Q: What surface of the target does this minibinder cover?

A: It lies across a helical face and an adjoining strand of a Fis family transcriptional regulator from Pseudoalteromonas. Every structure and effect described here is a computed prediction, not a measurement.

Q: The target sequence is: MTKTQKQFDKVLRVNLTRACEEIKDELSEFSWLTHEIDLSKPTTSLKLSCYFKDQLALEQATKNQDTQLVKNIISKKLASIDLTVKKFIFSADNI

The starting binder, our first template, is: LSEDEVEDMIDDTDDMIMMLRNGILPLGGGRYTHRPAPEAEAAIAAALGSSRAQMIKKLKKMKKMLKKLKKLLQNQ

Computed backbone of the complex, before any changes:
Amino acid sequence: MTKTQKQFDKVLRVNLTRACEEIKDELSEFSWLTHEIDLSKPTTSLKLSCYFKDQLALEQATKNQDTQLVKNIISKKLASIDLTVKKFIFSADNI
Amino acid sequence: LSEDEVEDMIDDTDDMIMMLRNGILPLGGGRYTHRPAPEAEAAIAAALGSSRAQMIKKLKKMKKMLKKLKKLLQNQ
Repeated sequence: MTKTQKQFDKVLRVNLTRACEEIKDELSEFSWLTHEIDLSKPTTSLKLSCYFKDQLALEQATKNQDTQLVKNIISKKLASIDLTVKKFIFSADNI
Repeated sequence: LSEDEVEDMIDDTDDMIMMLRNGILPLGGGRYTHRPAPEAEAAIAAALGSSRAQMIKKLKKMKKMLKKLKKLLQNQ
């Protein structure tokens, strides 16, 4: 990784952690998120996997448009660094 | 290794320690998990074979070795 890529990666991690904490404050059934990015093409490669606590929570979140709230919170955090998400994946936490 | 390269390695080690202290767990392959609940964190630690605390301890040991190397390079 270049020094510029390292710095971008750090800023991205901080923003997504803050987004995760804000989502947990809004949605008690939200569990956690993961991200994957190709730092050589960050504007077209960011993927987020967002986990609700169980299958029922995921179904309720989908029905209540809470998945859209998750997308909105994340997108707002990433707008400060001019980054958009290529793909959101919503899943139940199988733990 | 040059002194500048060792300093970069120390900085990288500090960044990783701070990441782990902030609850960000690397999964490999450019994937990161953000602040998992304790049950999820335990499952991740089992899958990785290392807990967050163990990762931090290893990184602190590495930082100590890098600081010793930097001092030796400064004395050349």

How do they fit together?

A: The binder's second strand pairs with the target's strand, with Y32 and H34 making backbone hydrogen bonds to target H35 and L33, respectively. Both side chains, along with binder M19 and I24, gather around target R13. From the binder's first helix, D12 forms a salt bridge with target K6, and D15 rests against target K10.

Q: What does E39R do in the binder's second helix?

A: It is predicted to be helpful. E39 has no stable contact, whereas R39 hydrogen-bonds to the backbone of target I95. A positive side chain plausibly suits the target's C-terminus better than a negative one. Binder P36 also gains contact with target W32, while binder I24 loses target T17. This mutant becomes the template.

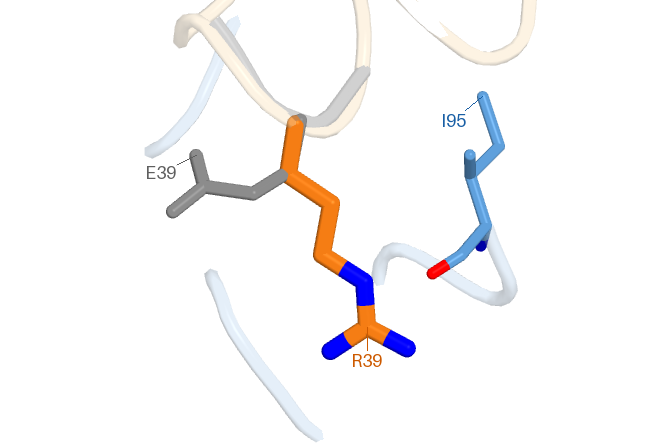
E39R is shown near target I95, with the old side chain gray, the new one orange and the target residue blue. Here and below, any dashes link polar atoms that lie close in one sampled model; the text counts only contacts that most of the models share.

Q: And Y32I, in the second strand?

A: The prediction is that it is very harmful. Y32 lies against target R13 and H35, but with isoleucine the binder cannot be placed reliably. The shorter side chain probably cannot replace the ring's broad surface.

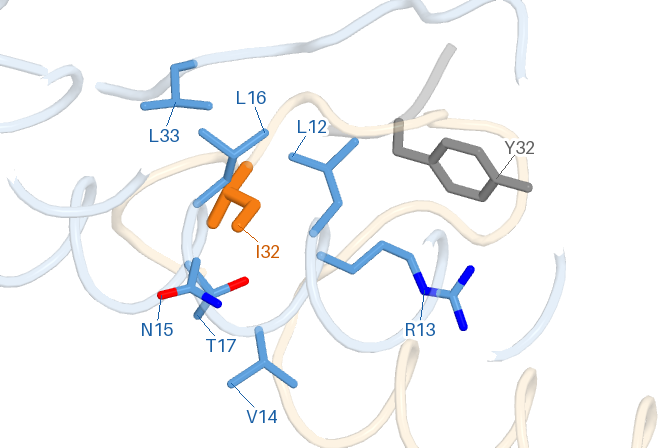
Y32I is overlaid on the template's pose, with target residues including R13, L16 and L33.

Q: How does I56M fare in the third helix?

A: It is predicted to be harmful. Neither side chain has a lasting contact with the target, so the contacts do not explain this result.

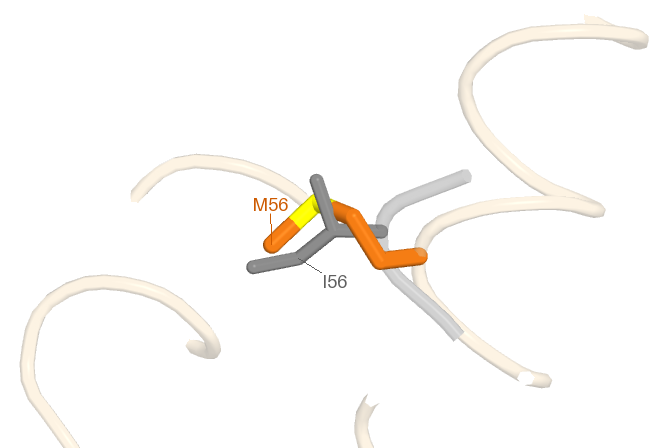
I56M is shown with no target residue near enough to draw.

Q: What about I24Q in the first strand, together with R35N in the loop after the second?

A: The pair is expected to be harmful. Q24 stays against target R13 and adds hydrogen bonds to it and target T17. N35 keeps a backbone hydrogen bond to target K24, but loses arginine's contact with target T17 and its salt bridge to target E21. Binder D15 also leaves target K10. The lost charge pair may outweigh the new bonds, though neither substitution is tested alone.

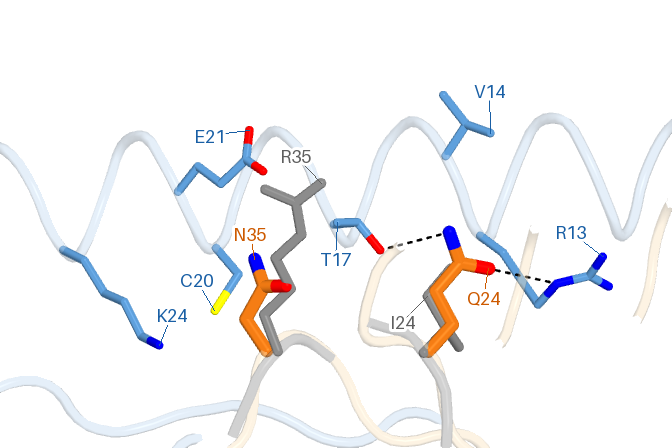
I24Q and R35N appear with target residues including R13, T17, E21 and K24.

Q: Suppose R31L in the second strand comes with A40L in the second helix?

A: That mutant is predicted to be strongly harmful. R31 rests against target E36, which leucine only grazes. L40 meets target W32 and I95 more fully than alanine does, while binder A43 loses target I95. Removing a positive charge beside a glutamate is a plausible cost, but the two effects cannot be separated.

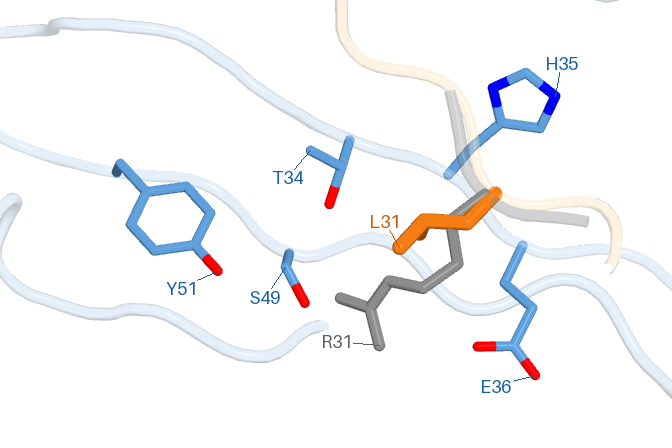
R31L is shown with target residues including T34, H35 and E36.

Q: And T33W in the second strand with A43E in the second helix?

A: Together they are very harmful in the prediction. In the template, T33 touches target W32 and T34, and A43 touches target I95; the mutant has no dependable bound arrangement. Tryptophan might crowd the paired strands, or glutamate might sit poorly by the target's terminal isoleucine.

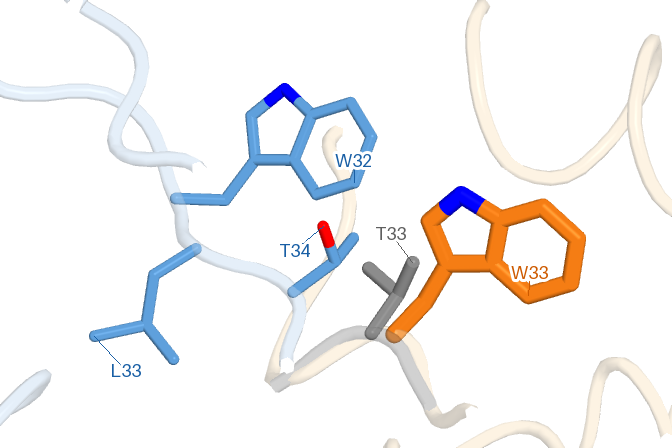
T33W is drawn beside target W32, L33 and T34.

Q: What happens with G29P, in the loop between the strands?

A: Proline is predicted to be helpful. G29 has no persistent contact and P29 only brushes target I37, but binder Y32 gains contact with target D9. Proline restricts the backbone, so it may steady the turn that positions the second strand. The template now carries E39R and G29P.

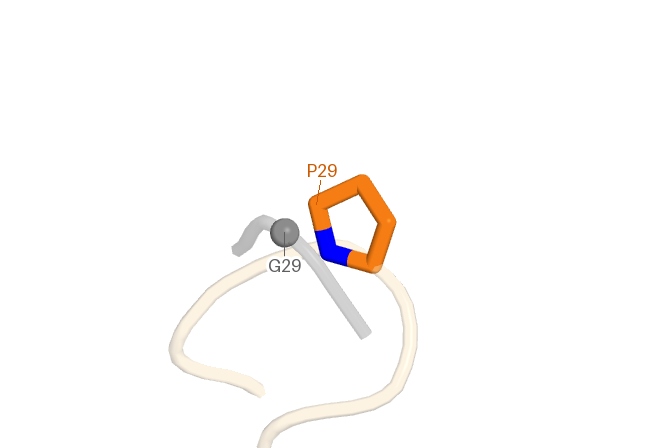
G29P is shown with the old binder overlaid on the new pose and no target residue close enough to draw.

Q: How about A37N, in the loop before the second helix, with R39F?

A: This combination is predicted to be severely harmful. A37 lightly touches target S31, W32 and D93, and R39 hydrogen-bonds to the backbone of target I95. The mutant's placement is uncertain. Phenylalanine's side chain cannot make that bond, though the polar asparagine could also be responsible.

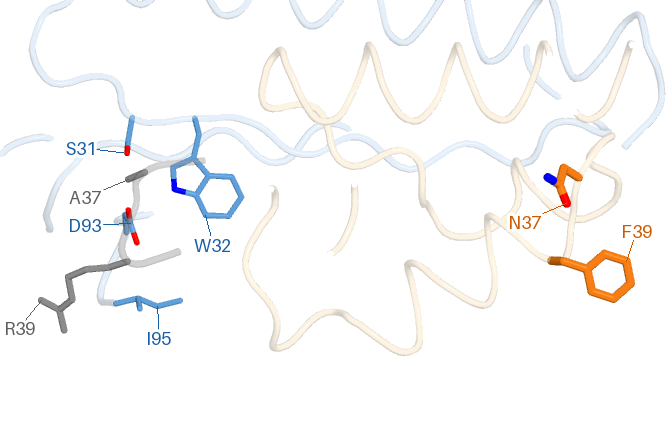
A37N and R39F are overlaid on the template's pose near target S31, W32, D93 and I95.

Q: What does I24L do in the first strand?

A: It is expected to be very harmful. Both side chains lie against target R13, so the contacts offer no explanation. Isoleucine branches right next to the backbone, a shape that favors strands, and leucine may support this strand less well.

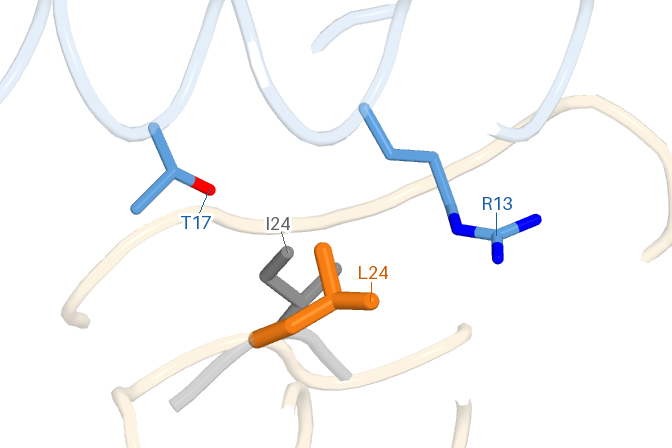
I24L appears beside target R13 and T17.

Q: And Y32K with H34A, both in the second strand?

A: The predicted effect is very harmful. Y32 contacts target D9, R13 and H35, while H34 rests on target R13, L16 and L33 and hydrogen-bonds to target T17 and H35. Without the two rings, no reliable pose emerges. Lost packing is a likely cause, and lysine may also repel target R13.

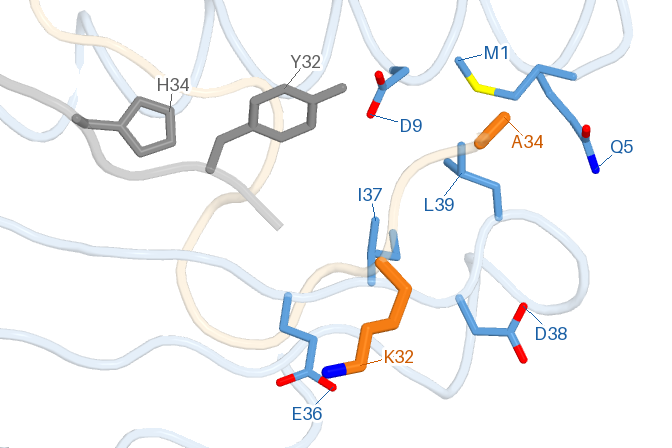
Y32K and H34A are overlaid on the template's pose, with target residues including D9, E36 and I37.

Q: What comes of A40G in the second helix?

A: Glycine is predicted to be harmful. Alanine's methyl group sits against target W32, whereas G40 scarcely reaches target W32 or I95. The substitution probably gives up useful nonpolar contact and may loosen the helix.

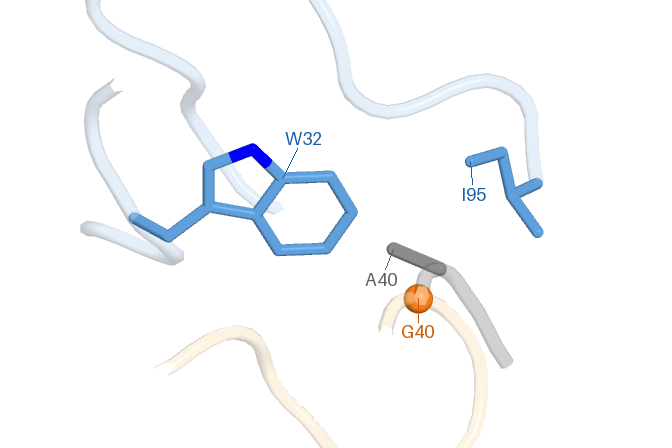
A40G is shown with target W32 and I95.

Q: And M19R, in the first helix?

A: That is predicted to be highly harmful. M19 lies along target R13, and the mutant finds no trustworthy position. Methionine can cover an arginine's hydrocarbon stem without adding charge, whereas a second arginine would presumably be repelled.

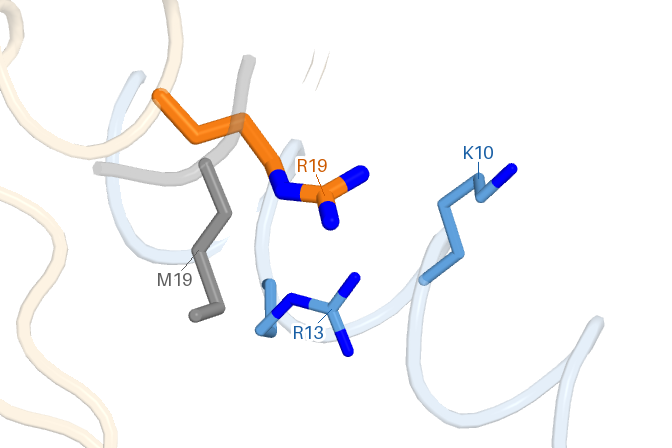
M19R is drawn near target K10 and R13.

Q: What about T33A in the second strand with A37P in the following loop?

A: The pair is predicted to be very helpful. A33 gives up threonine's hydrogen bond to target T34 but stays against target W32, and P37 settles on that tryptophan, which A37 only skims. Binder I24 and L27 gain contact with target T17 and T34, respectively. Binder R35 loses its backbone bond to target K24, and binder A43 leaves target I95.

A smaller side chain and a rigid proline may let the binder fit more closely around the tryptophan, though neither can take the credit alone. Both join the template.

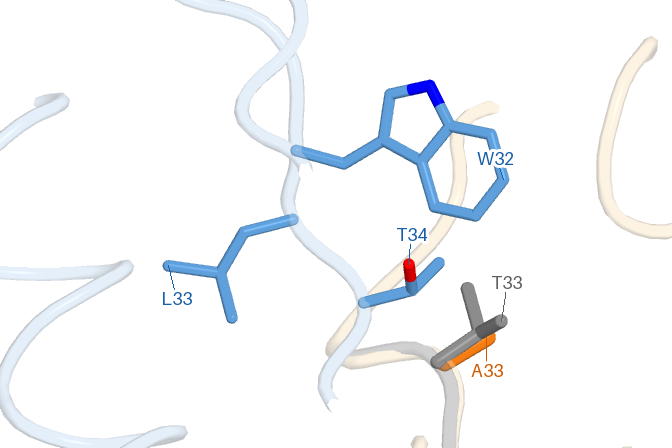
T33A appears with target W32, L33 and T34.

Q: How does I24V fare in the first strand?

A: It is predicted to be harmless, with no clear gain, so the template keeps isoleucine. I24 rests on target R13 and T17, which valine hardly reaches. Valine shares the branching next to the backbone that leucine and glutamine lack, suggesting that strand shape matters more here than reach.

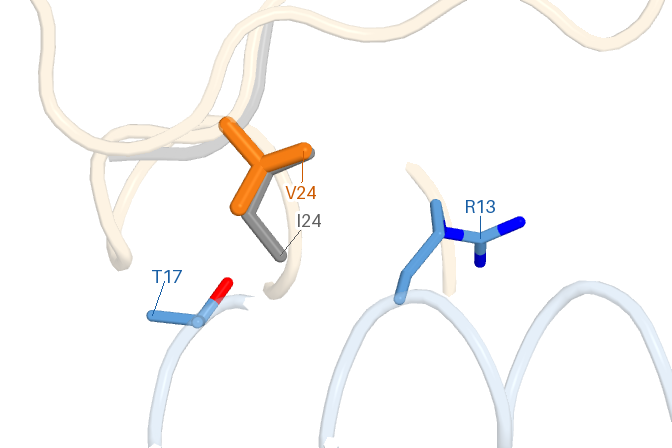
I24V is shown beside target R13 and T17.

Q: And D8N, in the first helix?

A: The prediction is essentially unchanged, making it harmless. D8 forms a salt bridge with target K3, while N8 has no stable contact. That charge pair seems dispensable, perhaps because water competes for it. D8 stays.

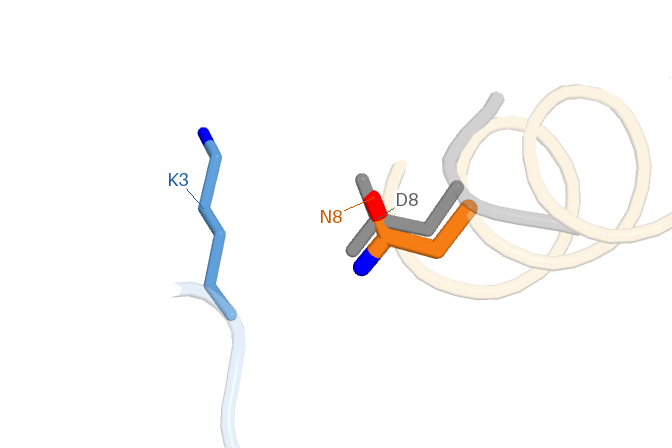
D8N is drawn with target K3.

Q: What does H34Y do in the second strand?

A: Tyrosine is expected to be harmless, about level with histidine. It keeps the packing against target R13, L16, T17 and L33, and the hydrogen bonds to target L33 and H35. The bonds to target T17 disappear, binder I24 leaves target R13 and T17, and binder R35 leaves target T17. Another ring apparently fills the site well enough to compensate. The template retains H34.

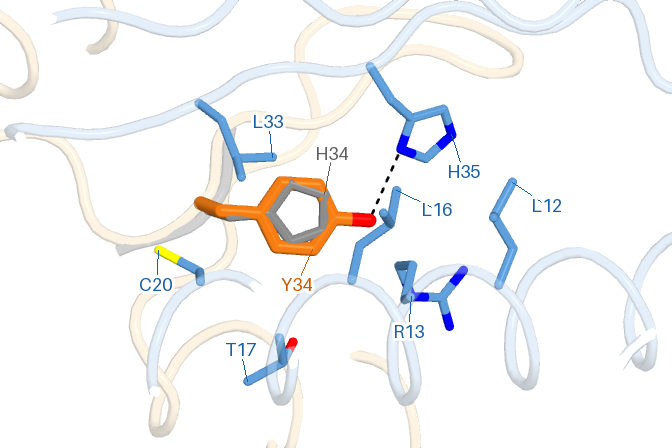
H34Y appears among target residues including R13, L16, T17, L33 and H35.

Q: What about A40Y in the second helix?

A: It is predicted to be harmless but no improvement. Y40 keeps alanine's contact with target W32, reaches target D93 and I95, and hydrogen-bonds to target N94. Binder R39 gains a salt bridge with target D93, but binder I44 loses target W32. These changes may cancel, and A40 stays.

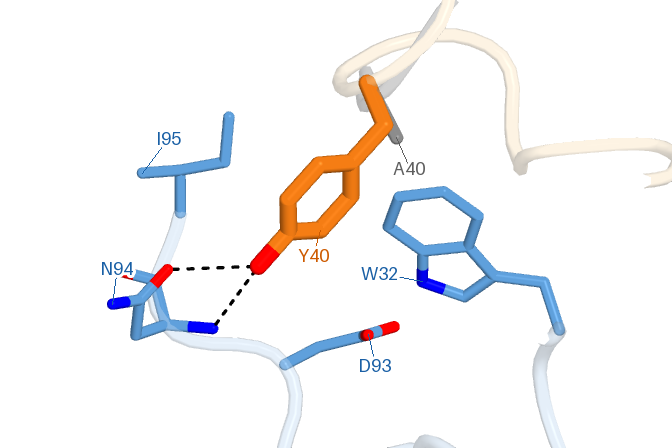
A40Y is shown with target W32, D93, N94 and I95.

Q: And H34V, in the second strand?

A: Valine is harmful in the prediction. It preserves the backbone pairing with target L33 and touches target T17 and C20, but loses histidine's contacts with target R13 and L16 and its hydrogen bonds to target T17 and H35. Binder L27 and R35 also leave target T34 and T17, respectively. Since tyrosine is tolerated, this site seems to prefer a ring with a polar group.

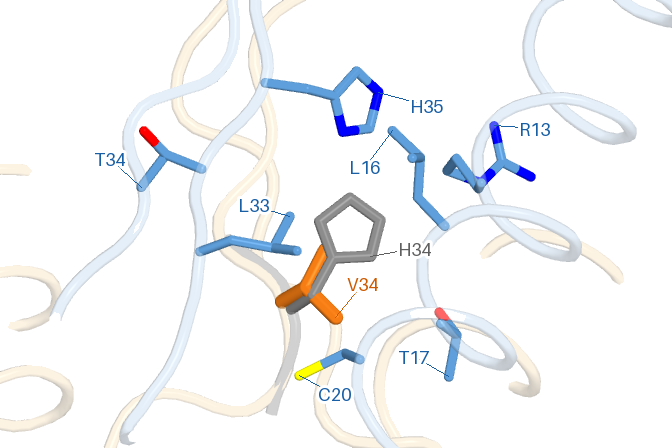
H34V is drawn among target residues including R13, L16, T17, C20 and L33.

Q: Which design comes out best overall?

A: The template carrying G29P, T33A, A37P and E39R is predicted to be far better than the start, with a confidently modelled interface. Its sequence is: LSEDEVEDMIDDTDDMIMMLRNGILPLGPGRYAHRPPPRAEAAIAAALGSSRAQMIKKLKKMKKMLKKLKKLLQNQ

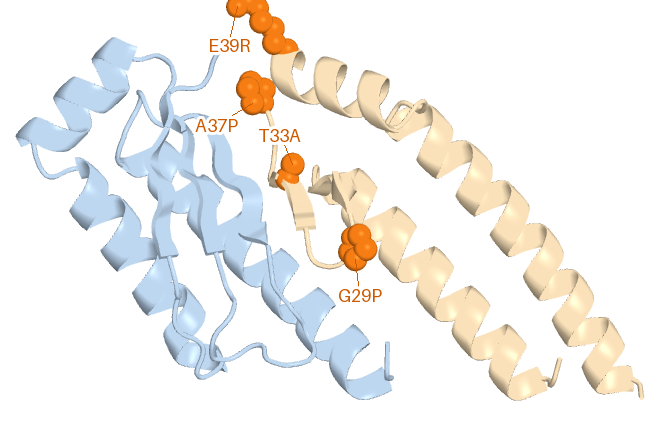
The whole final complex shows the target in pale blue and the binder in pale orange, with side chains that differ from the start as orange spheres.

Q: What does this target want from a binder?

A: The predictions favor a strand paired with target L33 and H35, carrying tyrosine at binder position 32 and histidine or tyrosine at 34. Around target R13, they favor uncharged methionine at binder position 19 and isoleucine or valine at 24. Around target W32, they favor binder A33 and P37 together, with alanine or tyrosine at 40. Proline suits the binder's turn at 29, and arginine at 39 suits the target's C-terminus. Binder R31 and R35, facing target E36 and E21, look worth keeping, though that evidence comes from paired substitutions.

The predictions argue against removing the binder's rings at 32 and 34, and against arginine at 19, leucine at 24, glycine at 40, methionine at 56, or tryptophan at 33 combined with glutamate at 43.